Interviewer: What is the target?

Designer: An Hpt protein from Tepidicaulis, possibly just one domain of it. The site is a mostly helical surface mixing hydrophobic and polar side chains. Every structure and binding effect here, however plausible, is only a prediction.

Interviewer: The target sequence is MAFVKGFGMKDMSIASEAEALAGLNGFSGEAGRPVDLVHLSRYTMGDRNLESELLGLFRQQARVYVSRMRDAESDQDWHRAAHSLKGSAKAVGAWAVASVCEEAESLGAGAQDARLKAIGEIEAQLDTATAYIDLLLAS

The starting binder, a nanobody, is QVQLVETGGGLVQPGGSLRLSCTASGFTSGNIFMTWYRQAPGKQRELVAVILRSNGRTNYTDSVRGRFTISRDNTKNMVYLQMNSLKPEDTAVYYCNVAGSSSWGQGTQVTVSS

Backbone model:
């Protein structure tokens, strides 16, 4: 059996729906899921509405933090924005986003080329996670 | 760097009440929600309650639903856990956490015993 057995079709959890949608959209098998919904469900205790709300908040906050990184005028502003995005990503289980944010948060003003590269890597991981979240919230 | 200080624990009789407080200080950022956990002797730490920072929505593990209330005060950067109708099985060290943080406070001991 190639899919998770035992779930009712109209009562599938967000994690089970995400696995099905990821297979249809090519997320499965290569990089794993962009958001660890098993991790998130531990905090939401199976409340599907709360899971949807947390994922939506993450999507909204991520846009703000990336904008603050782009506009950062001090090392402190850069660090705070990267640290904030890392924390938000960890909260919802977007581990790849958290990893690239961790790499980015210690970059100083003297490393502007590295900062630009880090923003690009963060945006790539966010695009992947956001596409996944959009699929989840559309279902 | 987040620093968490839990207070308000103590010894109470079954049926009693306690109010736990959590002060989050230092570099607090990026959190979407705050939590209370507990760890009873010989058991793994378990999530007790969650509150969203943006709108204050809450959820609870089934064993405390209707007895415990999580709340927050964003102006003081504090989170609370009001614990009513306490039972011996609520005996544990209680910890707060900012979601996404790997830092933990020392916790506060709650003991429910006759």
């Amino acid at each position: 059996m190639a899919f998770v057995k035992g779930f009712g079709m109209k009562d599938m959890s967000i994690a089970s729906e995400a696995e099905a949608l990821a297979g249809l959209n090519g997320f499965s098998g290569e990089a794993g899921r962009p958001v660890d919904l098993v991790h998130l469900s531990r905090y939401t205790m199976g409340d599907r509405n709360l899971e949807s709300e947390l994922l939506g908040l993450f999507r909204q906050q991520a846009r703000v933090y990336v904008s603050r990184m782009r506009d950062a005028e001090s090392d402190q502003d850069w660090h705070r924005a990267a640290h904030s995005l890392k924390g938000s990503a960890k909260a919802v289980g977007a581990w790849a986003v958290a990893s690239v944010c961790e790499e980015a948060e210690s970059l100083g003003a003297g490393a502007q080329d590295a900062r630009l590269k880090a923003i690009g890597e963060i945006e790539a991981q966010l695009d992947t996670a956001t596409a996944y979240i959009d699929l989840l919230l559309a279902s | 760097q987040v620093q968490l200080v839990e207070t308000g624990g103590g010894l109470v009789q079954p049926g009693g009440s306690l109010r736990l407080s959590c002060t989050a200080s230092g570099f607090t950022s990026g959190n979407i929600f705050m939590t209370w956990y507990r760890q009873a002797p010989g058991k793994q730490r378990e999530l007790v309650a969650v509150i969203l920072r943006s709108n204050g929505r809450t959820n609870y593990t089934d064993s405390v639903r209707g007895r415990f209330t999580i709340s927050r005060d964003n102006t003081k950067n504090m989170v609370y856990l009001q614990m009513n109708s306490l039972k011996p099985e609520d005996t544990a060290v209680y910890y707060c956490n900012v979601a996404g943080s790997s830092s933990w406070g020392q916790g506060t001991q709650v003991t429910v015993s006759s």

Numbering runs sequentially along each chain, with no antibody scheme, and the template is the best design so far. In the binder's CDR1, Thr35 rests against target Tyr43. After T35L, does the nanobody bind more or less avidly?

Designer: Much less avidly, the prediction says. No reliable pose emerges, so the new contacts are unknown. Leucine may be too bulky beside that ring.

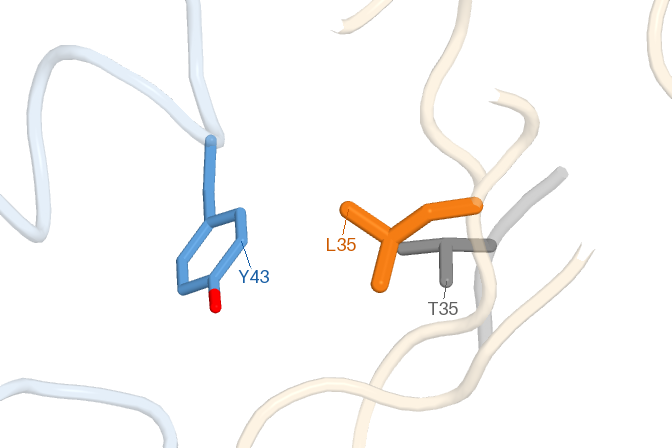
T35L beside target Tyr43, with the old side chain gray, the new one orange and target residues blue. Only one of the repeated predictions is pictured each time, with dashes for its possible hydrogen bonds; a bond that most other predictions lack is treated as absent in the text.

Interviewer: Binder Arg57, in CDR2, forms a salt bridge with target Glu53. Does binding survive R57Y intact?

Designer: No, it is predicted to weaken, and the pose becomes uncertain. Tyrosine has no positive charge to pair with the glutamate, which probably matters.

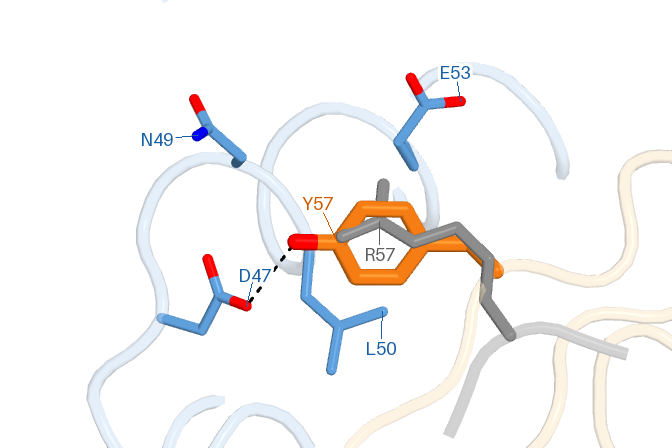
R57Y with target Asp47, Asn49, Leu50 and Glu53.

Interviewer: Binder Ser29 in CDR1 grazes target His83 and Ser84, while Gly100 in CDR3 skims target Gly87, Lys90 and Ala91. Good or bad for binding: S29G with G100L?

Designer: Very bad, as modelled, with no dependable pose. Leucine could crowd the helix, or the added glycine could loosen CDR1; the pair doesn't separate them.

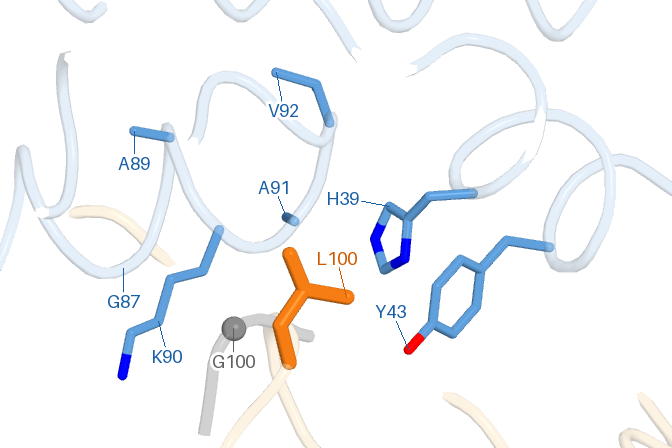
G100L laid onto the template's pose, with target residues including Gly87, Lys90 and Ala91.

Interviewer: In CDR2, binder Val50 just reaches target Tyr43 and Leu50, and Ser54 lies against target Leu57. Does the V50I, S54E variant hold on as well as before?

Designer: Yes, and it is predicted to hold better, so it becomes the template. Ile50 now packs against Tyr43, and Glu54 keeps the Leu57 contact. Isoleucine's extra carbon may fill a gap, though either substitution could be responsible.

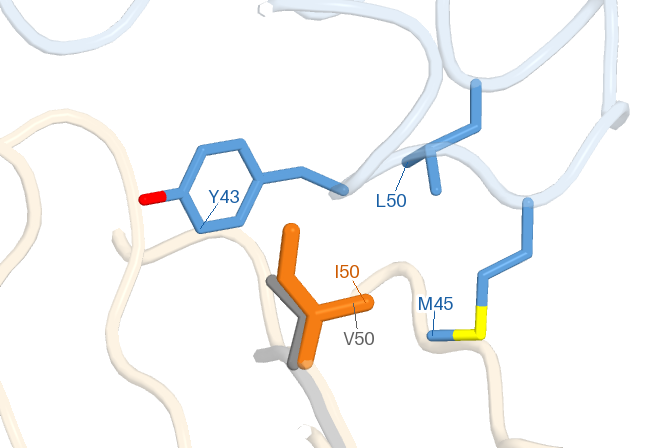
V50I with target Tyr43, Met45 and Leu50.

Interviewer: Binder Arg57 now leans on target Leu50 while pairing with Glu53. Would R57L make a stronger or weaker candidate?

Designer: Far weaker, by prediction, and it has no settled pose. Hydrophobic bulk apparently cannot replace arginine's reach and charge.

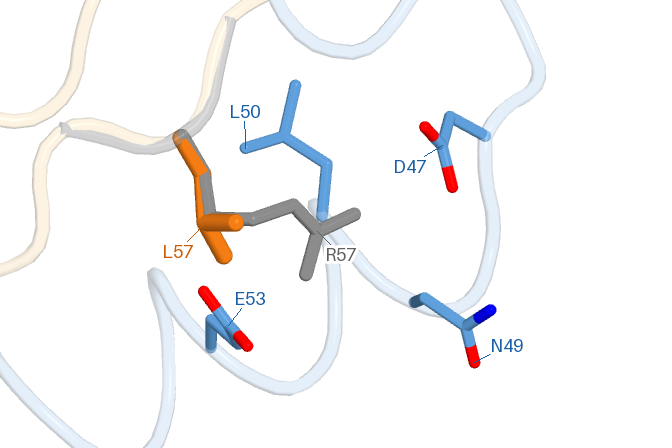
R57L laid onto the template's pose, with target Asp47, Asn49, Leu50 and Glu53.

Interviewer: Binder Glu54 touches target Leu57, and Ala99 in CDR3 sits on target Ala91. After E54S with A99G, is binding more or less avid?

Designer: Less avid, the model suggests. Ser54 still meets Leu57, but Gly99 only brushes Gly87 and Ala91. Losing the methyl group, the glutamate or both might explain it.

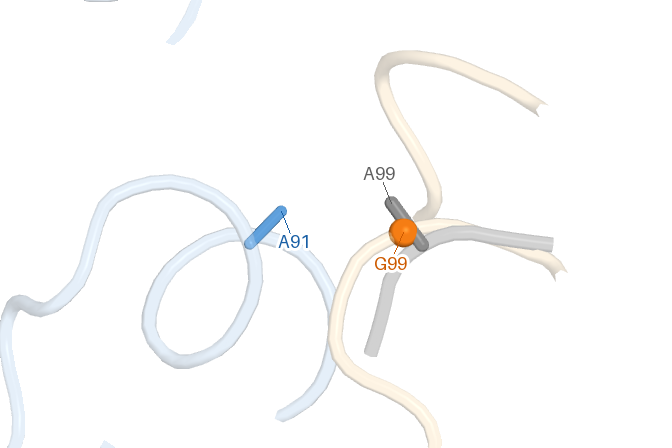
A99G with target Ala91.

Interviewer: Binder Arg57 has its Leu50 and Glu53 contacts on the target, and Gly100 lightly meets the helix around Ala91. Does binding survive R57W with G100L?

Designer: No, predicted binding falls sharply, without a credible pose. The salt bridge is no longer possible and two large side chains need room, so blame can't be assigned.

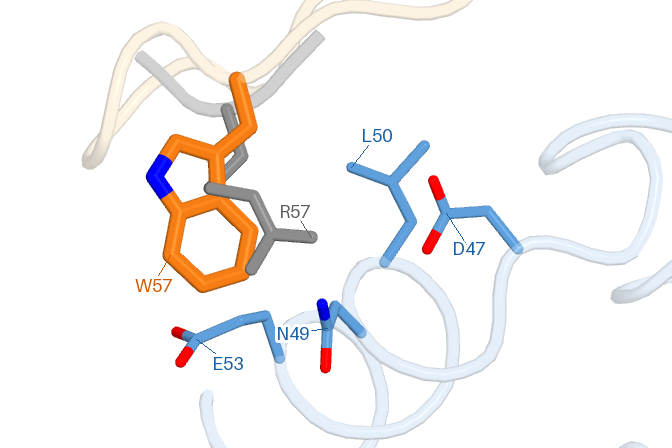
R57W with target Asp47, Asn49, Leu50 and Glu53.

Interviewer: Binder Leu52, in CDR2, nestles against target Leu50 and Leu54. Good or bad: L52F?

Designer: Very bad for computed binding, and the pose is unresolved. Phenylalanine is also hydrophobic, so its wide, rigid ring is the likely problem among these leucines.

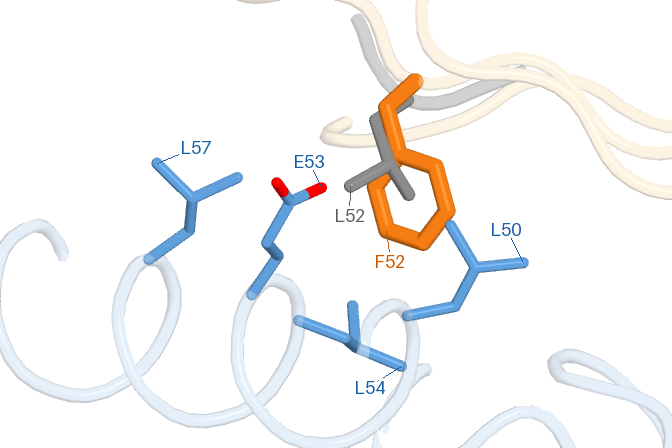
L52F with target Leu50, Glu53, Leu54 and Leu57.

Interviewer: The backbone of binder Gly30, in CDR1, hydrogen-bonds to target Ser88, and Ala99 rests on target Ala91. Does the G30Q, A99L variant hold on as well?

Designer: No, it is expected to hold far less well, and cannot be placed with confidence. Both substitutions add bulk close to one helix, and either might push the binder away.

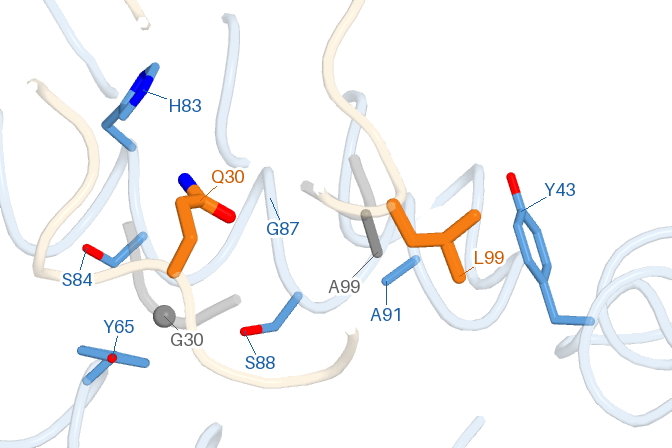
G30Q and A99L laid onto the template's pose, with target residues including Ser88 and Ala91.

Interviewer: Binder Gly100 makes only glancing contact with target Gly87, Lys90 and Ala91. Would G100K be a stronger or weaker candidate?

Designer: Much weaker, in the prediction. Lys100 reaches target His39 and Tyr43, and binder Ile50 gains target Met45, so the contacts don't explain the loss. Perhaps the loop needs glycine's flexibility, or target Lys90 repels the new charge.

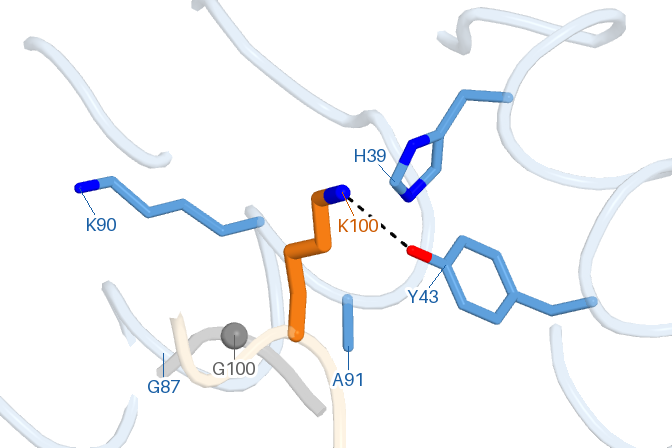
G100K with target His39, Tyr43, Gly87, Lys90 and Ala91.

Interviewer: Binder Ala99 sits against target Ala91. After A99L alone, is binding more or less avid?

Designer: Far less avid, as computed, with no trustworthy pose. This substitution is damaging without G30Q, probably because there is room only for something small.

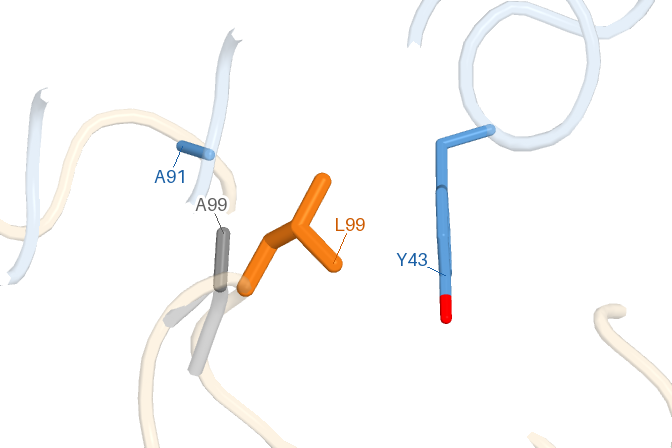
A99L with target Tyr43 and Ala91.

Interviewer: Binder Ile32, in CDR1, contacts target Leu54, Phe58 and Ser88, while Ala99 contacts target Ala91. Does binding survive I32L with A99G?

Designer: Yes, and it is predicted to improve, giving a new template. Leu32 keeps those partners, and Gly99 scarcely meets Ala91. Binder Gly30 gains a backbone-to-backbone hydrogen bond with Ser88, while Thr35 leaves target Tyr43. The binder may seat differently. Since A99G also appeared in a weaker design, leucine is a tempting explanation, but it isn't isolated.

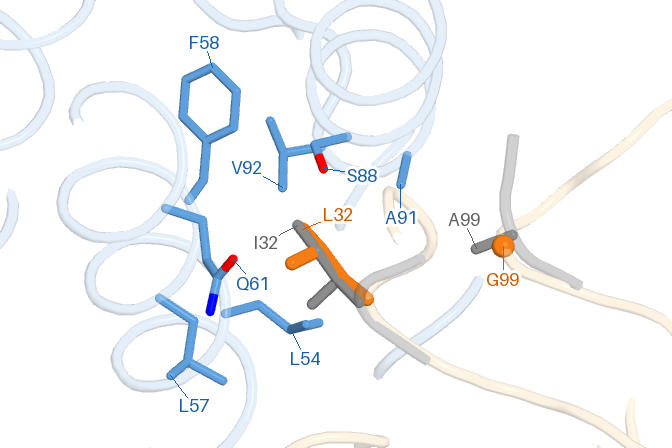
I32L and A99G with target residues including Leu54, Phe58, Ser88 and Ala91.

Interviewer: Here binder Gly30 hydrogen-bonds to target Ser88, and Arg57 only grazes target Asp47, Asn49, Leu50 and Glu53. Good or bad: G30S with R57Y?

Designer: Bad, according to the prediction. Ser30 touches target Tyr65 and loses the Ser88 bonds. Tyr57 lies against Asn49, Leu50 and Glu53, and binder Leu32 adds target Leu57 and Gln61. The extra packing may not repay the lost bonds and charge, though the two substitutions' shares are unclear.

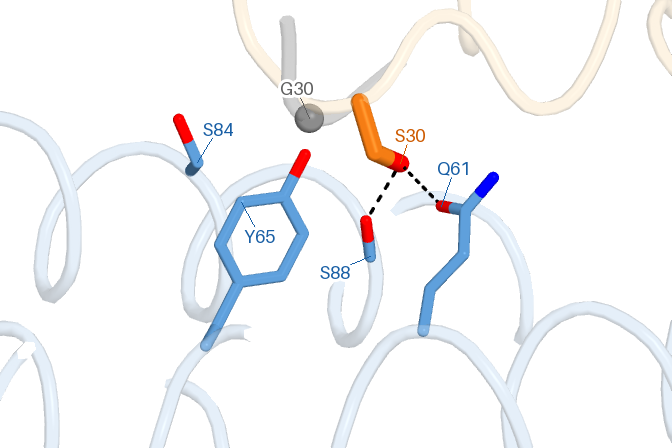
G30S with target Gln61, Tyr65, Ser84 and Ser88.

Interviewer: Binder Asn31, in CDR1, has no lasting target contact. Does the N31I variant hold on as well?

Designer: Yes, and even better in the model, so it becomes the template. Ile31 has no stable contact either. Binder Phe27 gains target His79, while Gly30 loses its backbone-to-backbone bond and Leu32 loses target Leu54. Those shifts don't clearly explain the gain; isoleucine may influence the loop's shape.

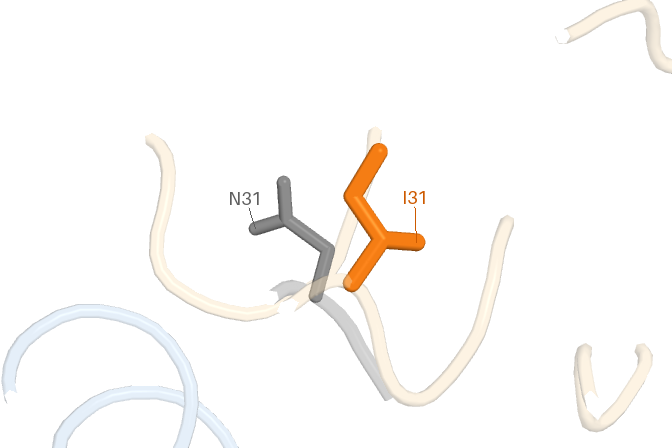
N31I, with no target residue close enough to be drawn.

Interviewer: Binder Phe27, in CDR1, lies across target His79, Arg80 and His83. Would F27N be a stronger or weaker candidate?

Designer: Neither; predicted binding is about equivalent, and the template stays. Asn27 keeps only His83, suggesting the ring's other contacts contribute little.

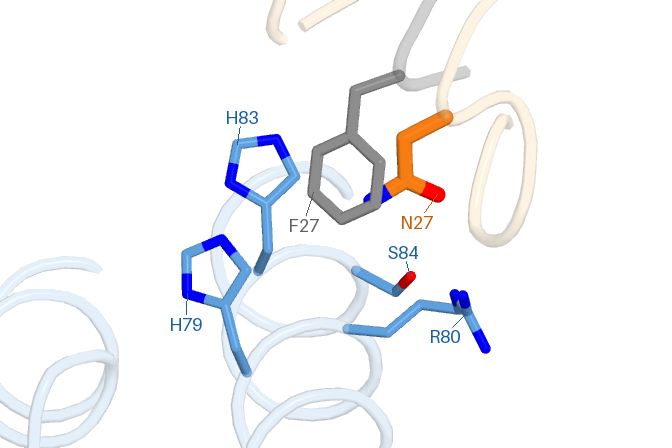
F27N with target His79, Arg80, His83 and Ser84.

Interviewer: Which design is best overall?

Designer: The one carrying N31I, I32L, V50I, S54E and A99G. It has a confident modelled interface and is predicted to bind far better than the start.

Its sequence is QVQLVETGGGLVQPGGSLRLSCTASGFTSGILFMTWYRQAPGKQRELVAIILRENGRTNYTDSVRGRFTISRDNTKNMVYLQMNSLKPEDTAVYYCNVGGSSSWGQGTQVTVSS

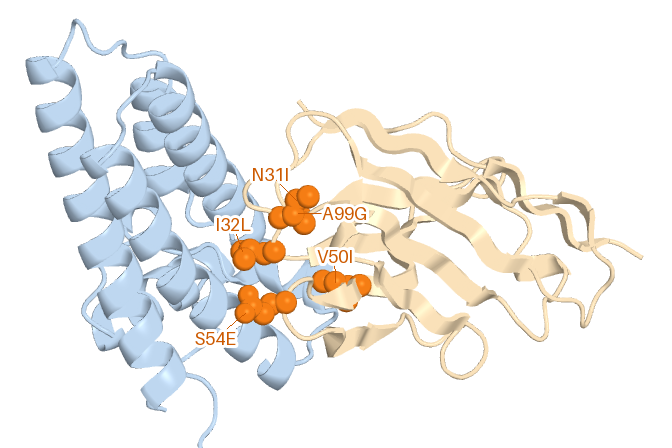
The final complex, with the target pale blue, the binder pale orange and side chains that differ from the start as orange spheres.

Interviewer: What does this target want from a binder?

Designer: The predictions favor closely fitted hydrophobic side chains at the center. Binder Leu32 meets target Leu57, Phe58 and Ser88, and binder Leu52 meets target Leu50 and Leu54. Binder Phe33, Leu47 and Ile50 gather around target Tyr43, though Phe33 and Leu47 are never varied.

Around that core, they favor polar partners: binder Arg57 and Asn55 for target Glu53, Asn59 for the backbone of target Thr44, Ser29 for target Ser84, and the Gly30 backbone for target Ser88. The best design also has isoleucine at binder position 31 and glutamate at 54, while 27 tolerates asparagine.

They favor keeping binder positions 99 and 100 small, and probably 30 too. What they disfavor is leucine at 35, phenylalanine at 52, and trading Arg57 for an uncharged hydrophobic or aromatic residue.